The target was the ATP-cone domain of the transcriptional repressor NrdR from Oceanobacillus iheyensis.

Target sequence: LIVVKKDGVRQEFSREKLMRGLIRACEKRPVALETIESIALEVEKKLRNAGNPEVSSNSIGEMVMELLSKVDEVSYVRFASVYRQFKDITV

Starting antibody Fv, with each chain numbered sequentially: VH: EVQLVESGGGLVQPGGSLRLSCAASGFSFTNSTLNWVRQAPGKGLEWVGEIDIKSNDYTTHYAESVKGRFTISRDDSKNSLYLQMNSLKTEDTAVYYCAREYIEISSGGHASHRSGPWGQGTTVTVSS VL: DIVMTQTPLSLSVTPGQPASISCKSSQSLVDYVGLTELNWVLQKPGQSPQRLIYEASNRDSGVPDRFSGSGSGTDFTLKISRVEAEDVGVYYCMQDEDLKTFGQGTKLEIK

Computed backbone of the complex, before any changes:
């Protein structure tokens, strides 16, 4: 499973990277690690079940925001603020 | 007390083999991603490779300089990380460190991604 | 491979004065979840390395607030607001966006 970043760079999907982003978004929030793990697994499951060998980073971000909004609004806002303000670096 | 202790270093001839160990205590070894990093005498740090946790299939990655010659493994029941080094070259002479990355749960229930400590290192000398 | 370039490679500082170390990466260190995967590592004389800064600007536990990291994309800086004798050692930037690579190191000495 390959992630195509906004700047066109391709890299393997990493649950660890997804977990780092979720942990950062939920820092100092009452969100259990189990919940963070379940979000990461659900995102990975949806991506693999779609059957595409490549996914956009935008698709990952949208899935994370949807799941976080159901868990903790502040964590959702933190993730969305960083994620939506990220700019592509491609020419 | 959190500790990582490397062992198994020594003097070996070019083309030889050596197996390093890293014994861990005082933390959840099974939930830690583990790394080998080396430092040649008088030189900077060089990442050697990593091994992931069981739930990520113990996936390994290696620096190009060692790929095909070095193998990283772990034994979660013994809290131990290993580096099998084959076809050793003089440029493999270094102090070898193990280091962890992990998720910490604070007393307030918050998760944080953490790194360290590093071990004290074990010295490998490849010389004819 | 992502190449990490540090400047300067050595730095001699009077105690109490600031120090600044630059690190440039050959490509963006922003990952697909928006985090900047840049770390600063210190190796004091005769000691094993320790991480000081992660995600470009976050201090690790126990790191004094005179250390600060900044930057984004490909350009990063570590600053020490007032250098103390205990700060001597070699400072490395390290990316973990694609595998891991270290800069060459910057040796900090007291003048």
């Amino acid at each position: 499973l390959i992630v195509v970043k906004k700047d066109g760079v391709r890299q393997e999907f990493s649950r660890e990277k997804l977990m780092r982003g979720l942990i950062r978004a939920c820092e100092k929030r009452p969100v259990a690690l189990e919940t963070i793990e379940s979000i990461a697994l659900e995102v990975e499951k949806k991506l693999r079940n779609a059957g595409n060998p490549e996914v956009s980073s935008n698709s990952i971000g949208e899935m994370v925001m949807e799941l976080l909004s159901k868990v903790d609004e502040v964590s959702y806002v933190r993730f969305a603020s960083v994620y939506r303000q990220f700019k592509d670096i491609t020419v | 007390e959190v500790q990582l202790v490397e062992s198994g270093g020594g003097l070996v001839q070019p083309g030889g083999s050596l197996r390093l160990s890293c014994a861990a205590s005082g933390f959840s070894f099974t939930n830690s991603t583990l790394n080998w990093v080396r430092q040649a005498p008088g030189k900077g740090l060089e990442w050697v490779g990593e091994i992931d946790i069981k739930s990520n299939d113990y996936t390994t990655h290696y620096a190009e300089s060692v790929k095909g010659r070095f193998t990283i493994s772990r034994d979660d029941s013994k809290n131990s990380l290993y580096l099998q080094m084959n076809s050793l070259k003089t440029e493999d002479t270094a102090v070898y460190y193990c280091a962890r990355e992990y998720i910490e749960i604070s007393s307030g229930g918050h998760a944080s991604h953490r790194s360290g400590p590093w071990g004290q290192g074990t010295t490998v000398t490849v010389s004819s | 491979d992502i190449v990490m370039t540090q400047t300067p490679l050595s730095l001699s500082v009077t105690p109490g004065q600031p120090a600044s170390i630059s690190c440039k990466s050959s490509q963006s260190l922003v990952d697909y979840v928006g985090l900047t995967e840049l770390n600063w590592v210190l190796q004091k004389p005769g000691q094993s390395p320790q991480r000081l800064i992660y995600e470009a600007s976050n201090r690790d536990s126990g790191v004094p607030d005179r250390f600060s990291g900044s930057g984004s994309g490909t350009d990063f800086t570590l600053k020490i607001s007032r250098v103390e004798a205990e700060d001597v050692g070699v400072y490395y930037c390290m990316q973990d966006e694609d595998l891991k690579t270290f800069g060459q190191g910057t040796k900090l000495e007291i003048k």

Nothing was measured in a laboratory, so every structure and outcome here is a prediction.

## Round 1

We began with heavy Asn56Val and light Val30Ala. The asparagine hydrogen-bonded to target Arg15, while the valine rested on target Phe86 and bonded through its backbone to Lys5.

Predicted binding was worse than that of the starting design, which remained the incumbent. The Arg15 bond and Phe86 contact disappeared, although the backbone bond survived. Either loss could have been responsible.

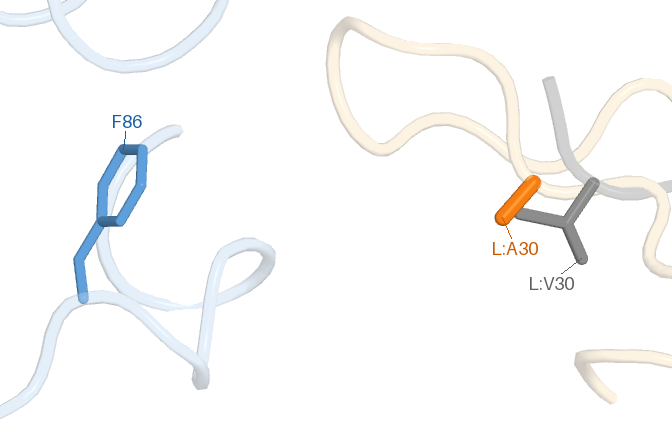
Light Val30Ala beside target Phe86, with the old side chain gray, the new one orange and the target blue. Throughout, dashed lines are the polar contacts of just the one model drawn; the text goes by what most predictions agree on, which may be fewer bonds.

## Round 2

Heavy Ile103Asn changed a CDR-H3 residue that lay against target Ile23 and Leu33.

It was worth a look, because it impaired modelled binding. Asparagine kept Ile23 but lost Leu33, suggesting that a polar amide suited this hydrophobic patch poorly.

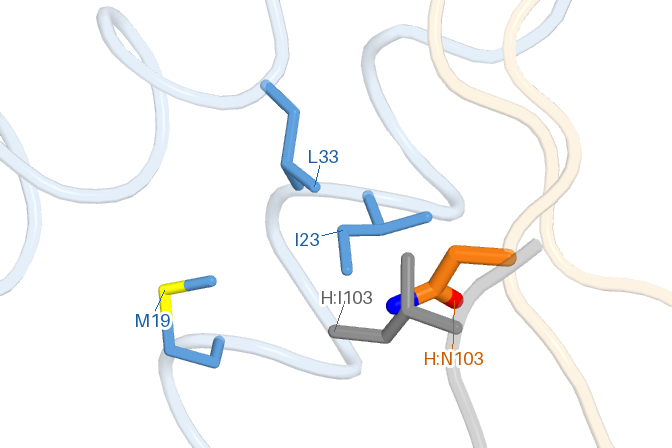
Heavy Ile103Asn with target Met19, Ile23 and Leu33.

## Round 3

Light Asp31Lys reversed a charge in CDR-L1, where aspartate only grazed target Lys5 and Lys17.

With this mutation, the binder was expected to fall far behind the incumbent. It could not be placed reliably on the target, so repulsion among the lysines was only a plausible explanation.

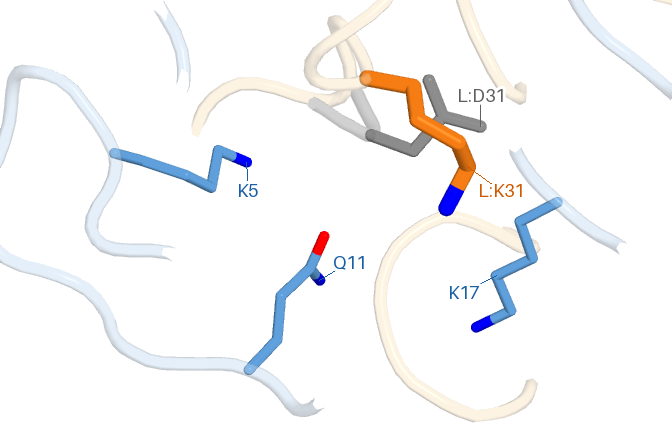
Light Asp31Lys with target Lys5, Gln11 and Lys17.

## Round 4

Next came heavy Asn56Glu and light Val33Tyr. The asparagine bonded to target Arg15, and the valine sat against target Leu18 and Gly21.

The pair was predicted to impair binding severely. Glutamate hardly reached Arg15. Tyrosine met target Leu18, Val64 and Phe79, while light Leu35 lost target Arg20, Gly21 and Arg24. The ring may have displaced its loop, but neither mutation was tested alone.

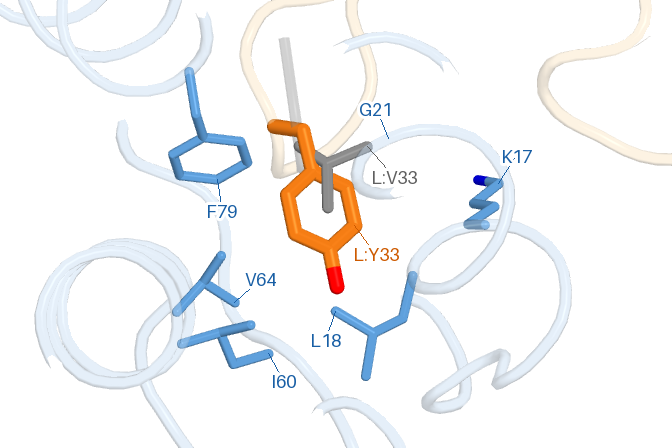
Light Val33Tyr with target Leu18, Gly21, Val64 and Phe79.

## Round 5

Light Tyr32Lys replaced a ring nestled among target Val3, Gln11, Lys17 and Ile60 and hydrogen-bonded to the Ser14 backbone.

In short, computed binding went sharply downward. No dependable bound arrangement emerged. Presumably a flexible, positive side chain could not replace a ring in this partly hydrophobic pocket.

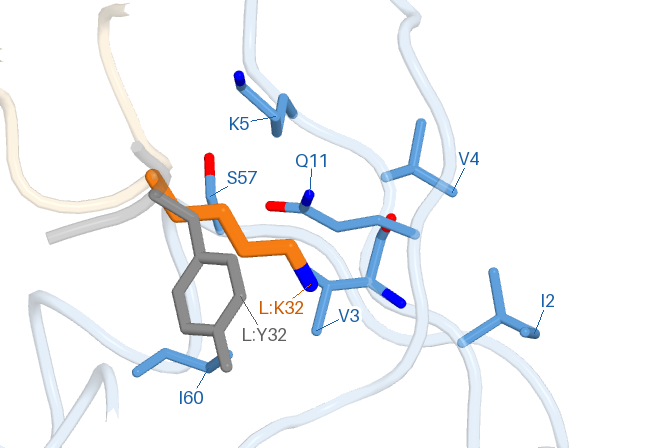
Light Tyr32Lys, laid onto the earlier design's pose, with target Val3, Lys5, Gln11 and Ile60.

## Round 6

Light Glu55Thr altered the CDR-L2 residue that formed a salt bridge with target Arg24.

The predicted effect on binding was neutral, and the incumbent stayed. Threonine leaned on Arg24, while light Tyr32 gained contacts with target Glu12 and Leu18. These may have compensated, or the bridge may have contributed little.

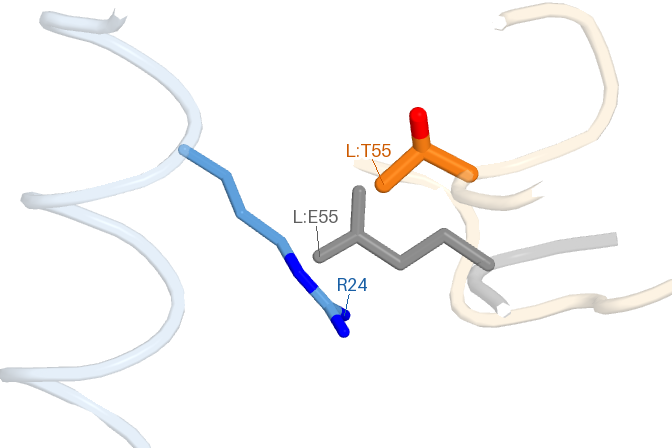
Light Glu55Thr with target Arg24.

## Round 7

Heavy Ile103Leu came with light Asp96Tyr. The isoleucine touched target Ile23 and Leu33, and the aspartate formed a salt bridge with target Arg20.

Modelled binding was on par with the incumbent's, so neither was kept. Leucine preserved both hydrophobic contacts, and tyrosine lay against Arg20, perhaps making up for the missing bridge.

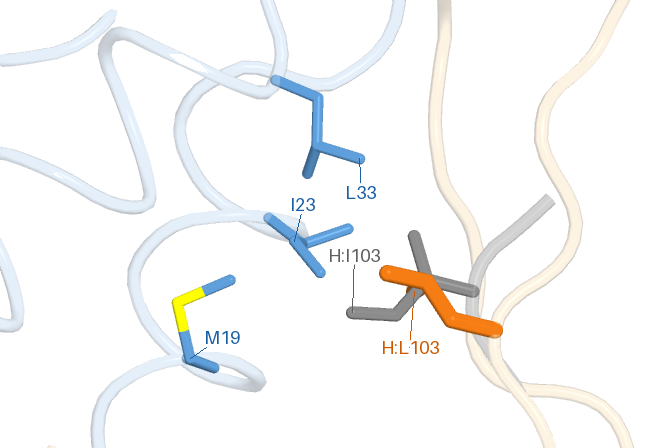
Heavy Ile103Leu with target Met19, Ile23 and Leu33.

## Round 8

Here the mutations were light Ser28Thr and light Tyr32Phe. The serine brushed target Asp7, while the tyrosine occupied its pocket, bonded to target Ser14.

The interest here was that predicted binding hardly moved, leaving the incumbent in place. Threonine stayed peripheral. Phenylalanine lost the hydrogen bond and target Gln11 but pressed against Phe13, Ser14 and Leu18, suggesting that the hydroxyl was dispensable.

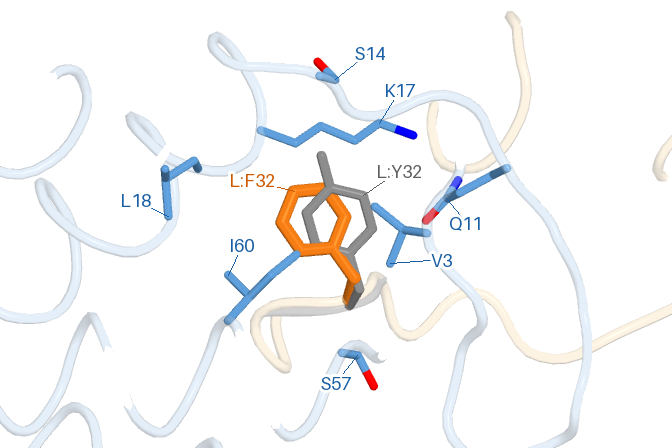
Light Tyr32Phe with target Val3, Ser14, Lys17, Leu18 and Ile60.

## Round 9

Heavy Ala111Ser was paired with light Glu55Arg. The alanine touched target Ile23, and the glutamate bridged to target Arg24.

With both included, the binder was expected to underperform the incumbent. Serine touched target Leu33 instead. Arginine formed a salt bridge with target Glu27 but brought positive charge beside Arg24. Either that repulsion or serine's polarity might have been costly.

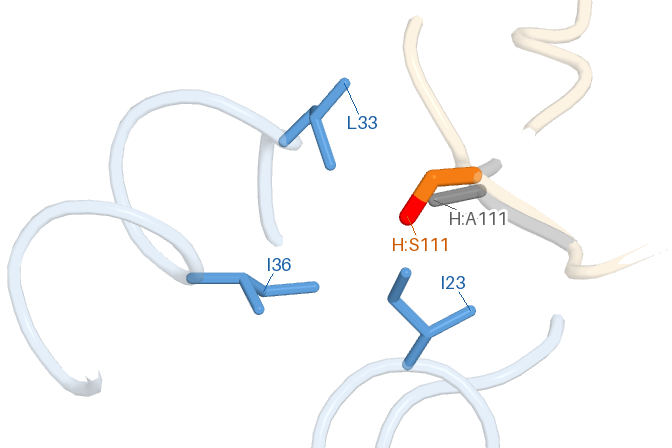
Heavy Ala111Ser with target Ile23, Leu33 and Ile36.

## Round 10

Heavy His113Leu changed a CDR-H3 residue resting on target Arg20.

By prediction, it improved binding, and this variant became the incumbent. Leucine spanned Arg20, Ile23 and Arg24 along a target helix. Light Tyr54 and Glu55 also settled against Arg24, although light Asn58 lost its bond there. Leucine likely suited the nonpolar surface formed by isoleucine and the arginines' hydrocarbon stems.

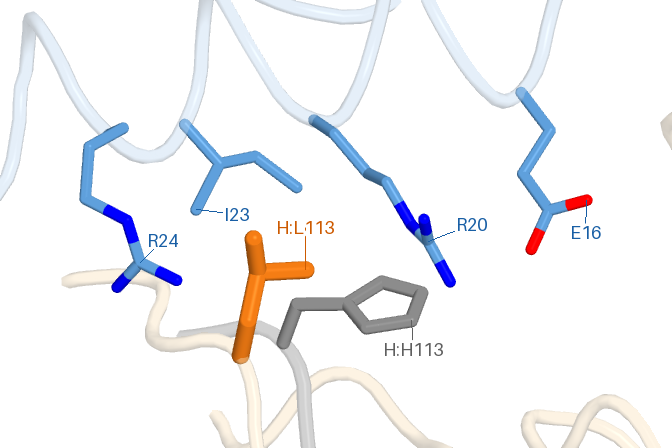
Heavy His113Leu with target Glu16, Arg20, Ile23 and Arg24.

## Round 11

Then came heavy His110Asp with light Tyr32Phe. The histidine lay along target Lys28, Arg29 and Pro30, bonding to the Arg29 backbone. The tyrosine still touched target Val3, Gln11, Lys17 and Ile60 and bonded to Ser14.

In summary, predicted binding went upward, and both mutations were carried forward. Aspartate touched target Lys28 and bonded to its backbone, while phenylalanine added packing with target Lys5, Phe13, Ser14 and Leu18. An acid beside a basic loop may have helped, as may the ring's fit, but neither was isolated.

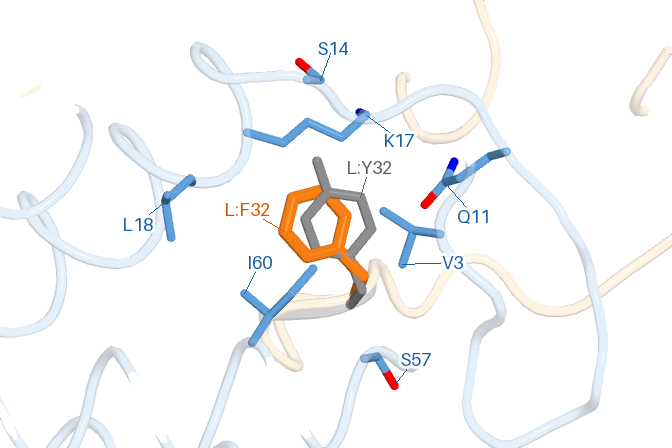
Light Tyr32Phe among target Val3, Gln11, Ser14, Leu18 and Ile60.

## Round 12

Heavy Ile103Ser returned us to the isoleucine covering target Ile23 and Leu33.

The computed effect on binding was strongly unfavorable. Serine scarcely reached either residue, and heavy Leu113 and light Tyr54 lost target Arg24. Together with the asparagine and leucine results, this suggested a need for hydrophobic bulk.

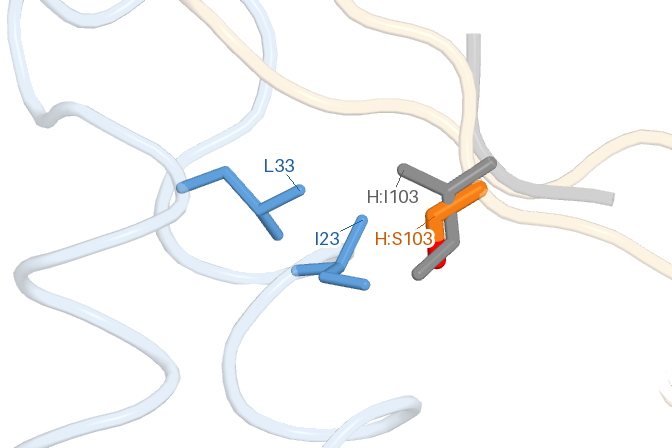
Heavy Ile103Ser with target Ile23 and Leu33.

## Round 13

Heavy Ser55Phe changed a CDR-H2 residue whose backbone hydrogen-bonded to target Arg15.

Predicted binding was better than the incumbent's, and the mutation was kept. The bond persisted, and the ring settled against target Arg15, Met19, Glu37 and Leu41. It probably buried surface that serine had left uncovered.

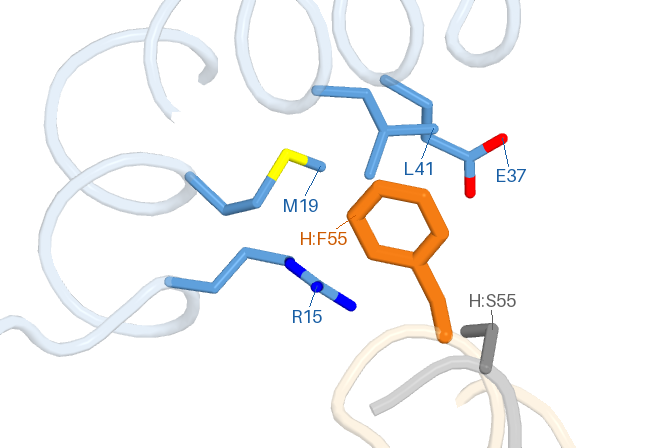
Heavy Ser55Phe with target Arg15, Met19, Glu37 and Leu41.

## Round 14

Heavy Asp110Val came with light Phe32Trp. The aspartate touched target Lys28 and bonded to its backbone, and the phenylalanine filled the pocket around target Val3 and Ile60.

The pair deserved attention because it weakened modelled binding. Valine kept the contact but lost the bond, while tryptophan retained phenylalanine's partners. Heavy Ser112 and Leu113 also lost contacts with target Glu27. A loosened CDR-H3 was one possible cause, and crowding by the larger ring another.

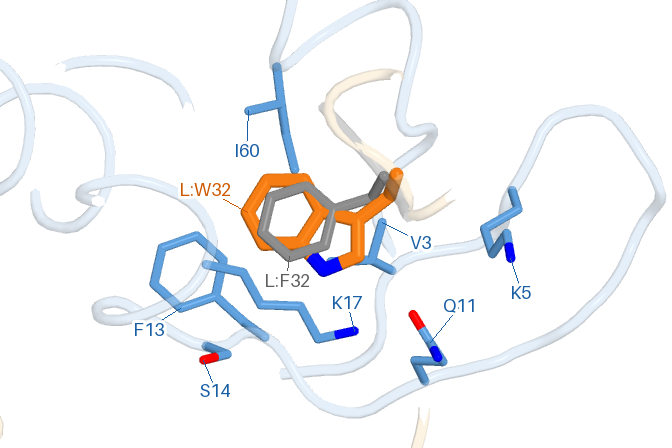
Light Phe32Trp with target Val3, Lys5, Phe13, Lys17 and Ile60.

## Round 15

Light Val33Ile accompanied light Glu97Asp. The valine touched target Leu18, Gly21 and Phe79, while the glutamate bridged to target Lys5 and bonded to Gln11.

With both included, the binder was expected to track the incumbent closely, and neither was adopted. Both replacements kept those partners, probably because their chemistry had changed so little.

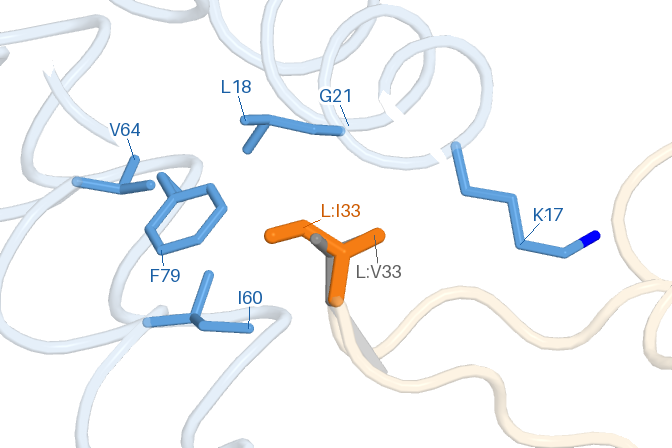
Light Val33Ile with target Leu18, Gly21 and Phe79.

## What the predictions favored

The best design came from round 13 and carried heavy Ser55Phe, His110Asp and His113Leu with light Tyr32Phe. Its predicted binding was far better than the starting design's.

Final sequence: VH: EVQLVESGGGLVQPGGSLRLSCAASGFSFTNSTLNWVRQAPGKGLEWVGEIDIKFNDYTTHYAESVKGRFTISRDDSKNSLYLQMNSLKTEDTAVYYCAREYIEISSGGDASLRSGPWGQGTTVTVSS VL: DIVMTQTPLSLSVTPGQPASISCKSSQSLVDFVGLTELNWVLQKPGQSPQRLIYEASNRDSGVPDRFSGSGSGTDFTLKISRVEAEDVGVYYCMQDEDLKTFGQGTKLEIK

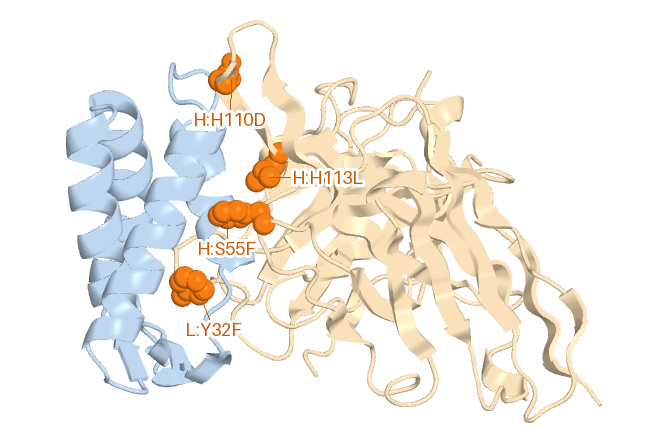
The final complex, with the target pale blue, the binder pale orange and side chains differing from the start as orange spheres.

The predictions favored hydrophobic anchors on this charged surface. On the heavy chain, these were phenylalanine at 55 beside target Met19 and Leu41, isoleucine or leucine at 103 over Ile23 and Leu33, and leucine at 113 between Arg20 and Arg24. On the light chain, they were phenylalanine or tyrosine at 32 and valine or isoleucine at 33.

Acidic residues complemented the target's basic ones. Light Glu37 and Asp96 met target Arg20, light Glu55 met Arg24, light Glu97 met Lys5, and heavy Asp110 sat beside Lys28, although the bridges from light 55 and 96 appeared replaceable.

The clearest things to avoid were small polar residues at heavy 103 and lysine at light 31 or 32. Tryptophan at light 32, tyrosine at light 33, arginine at light 55 and replacements of heavy Asn56 were also suspect, but were seen only in paired mutations.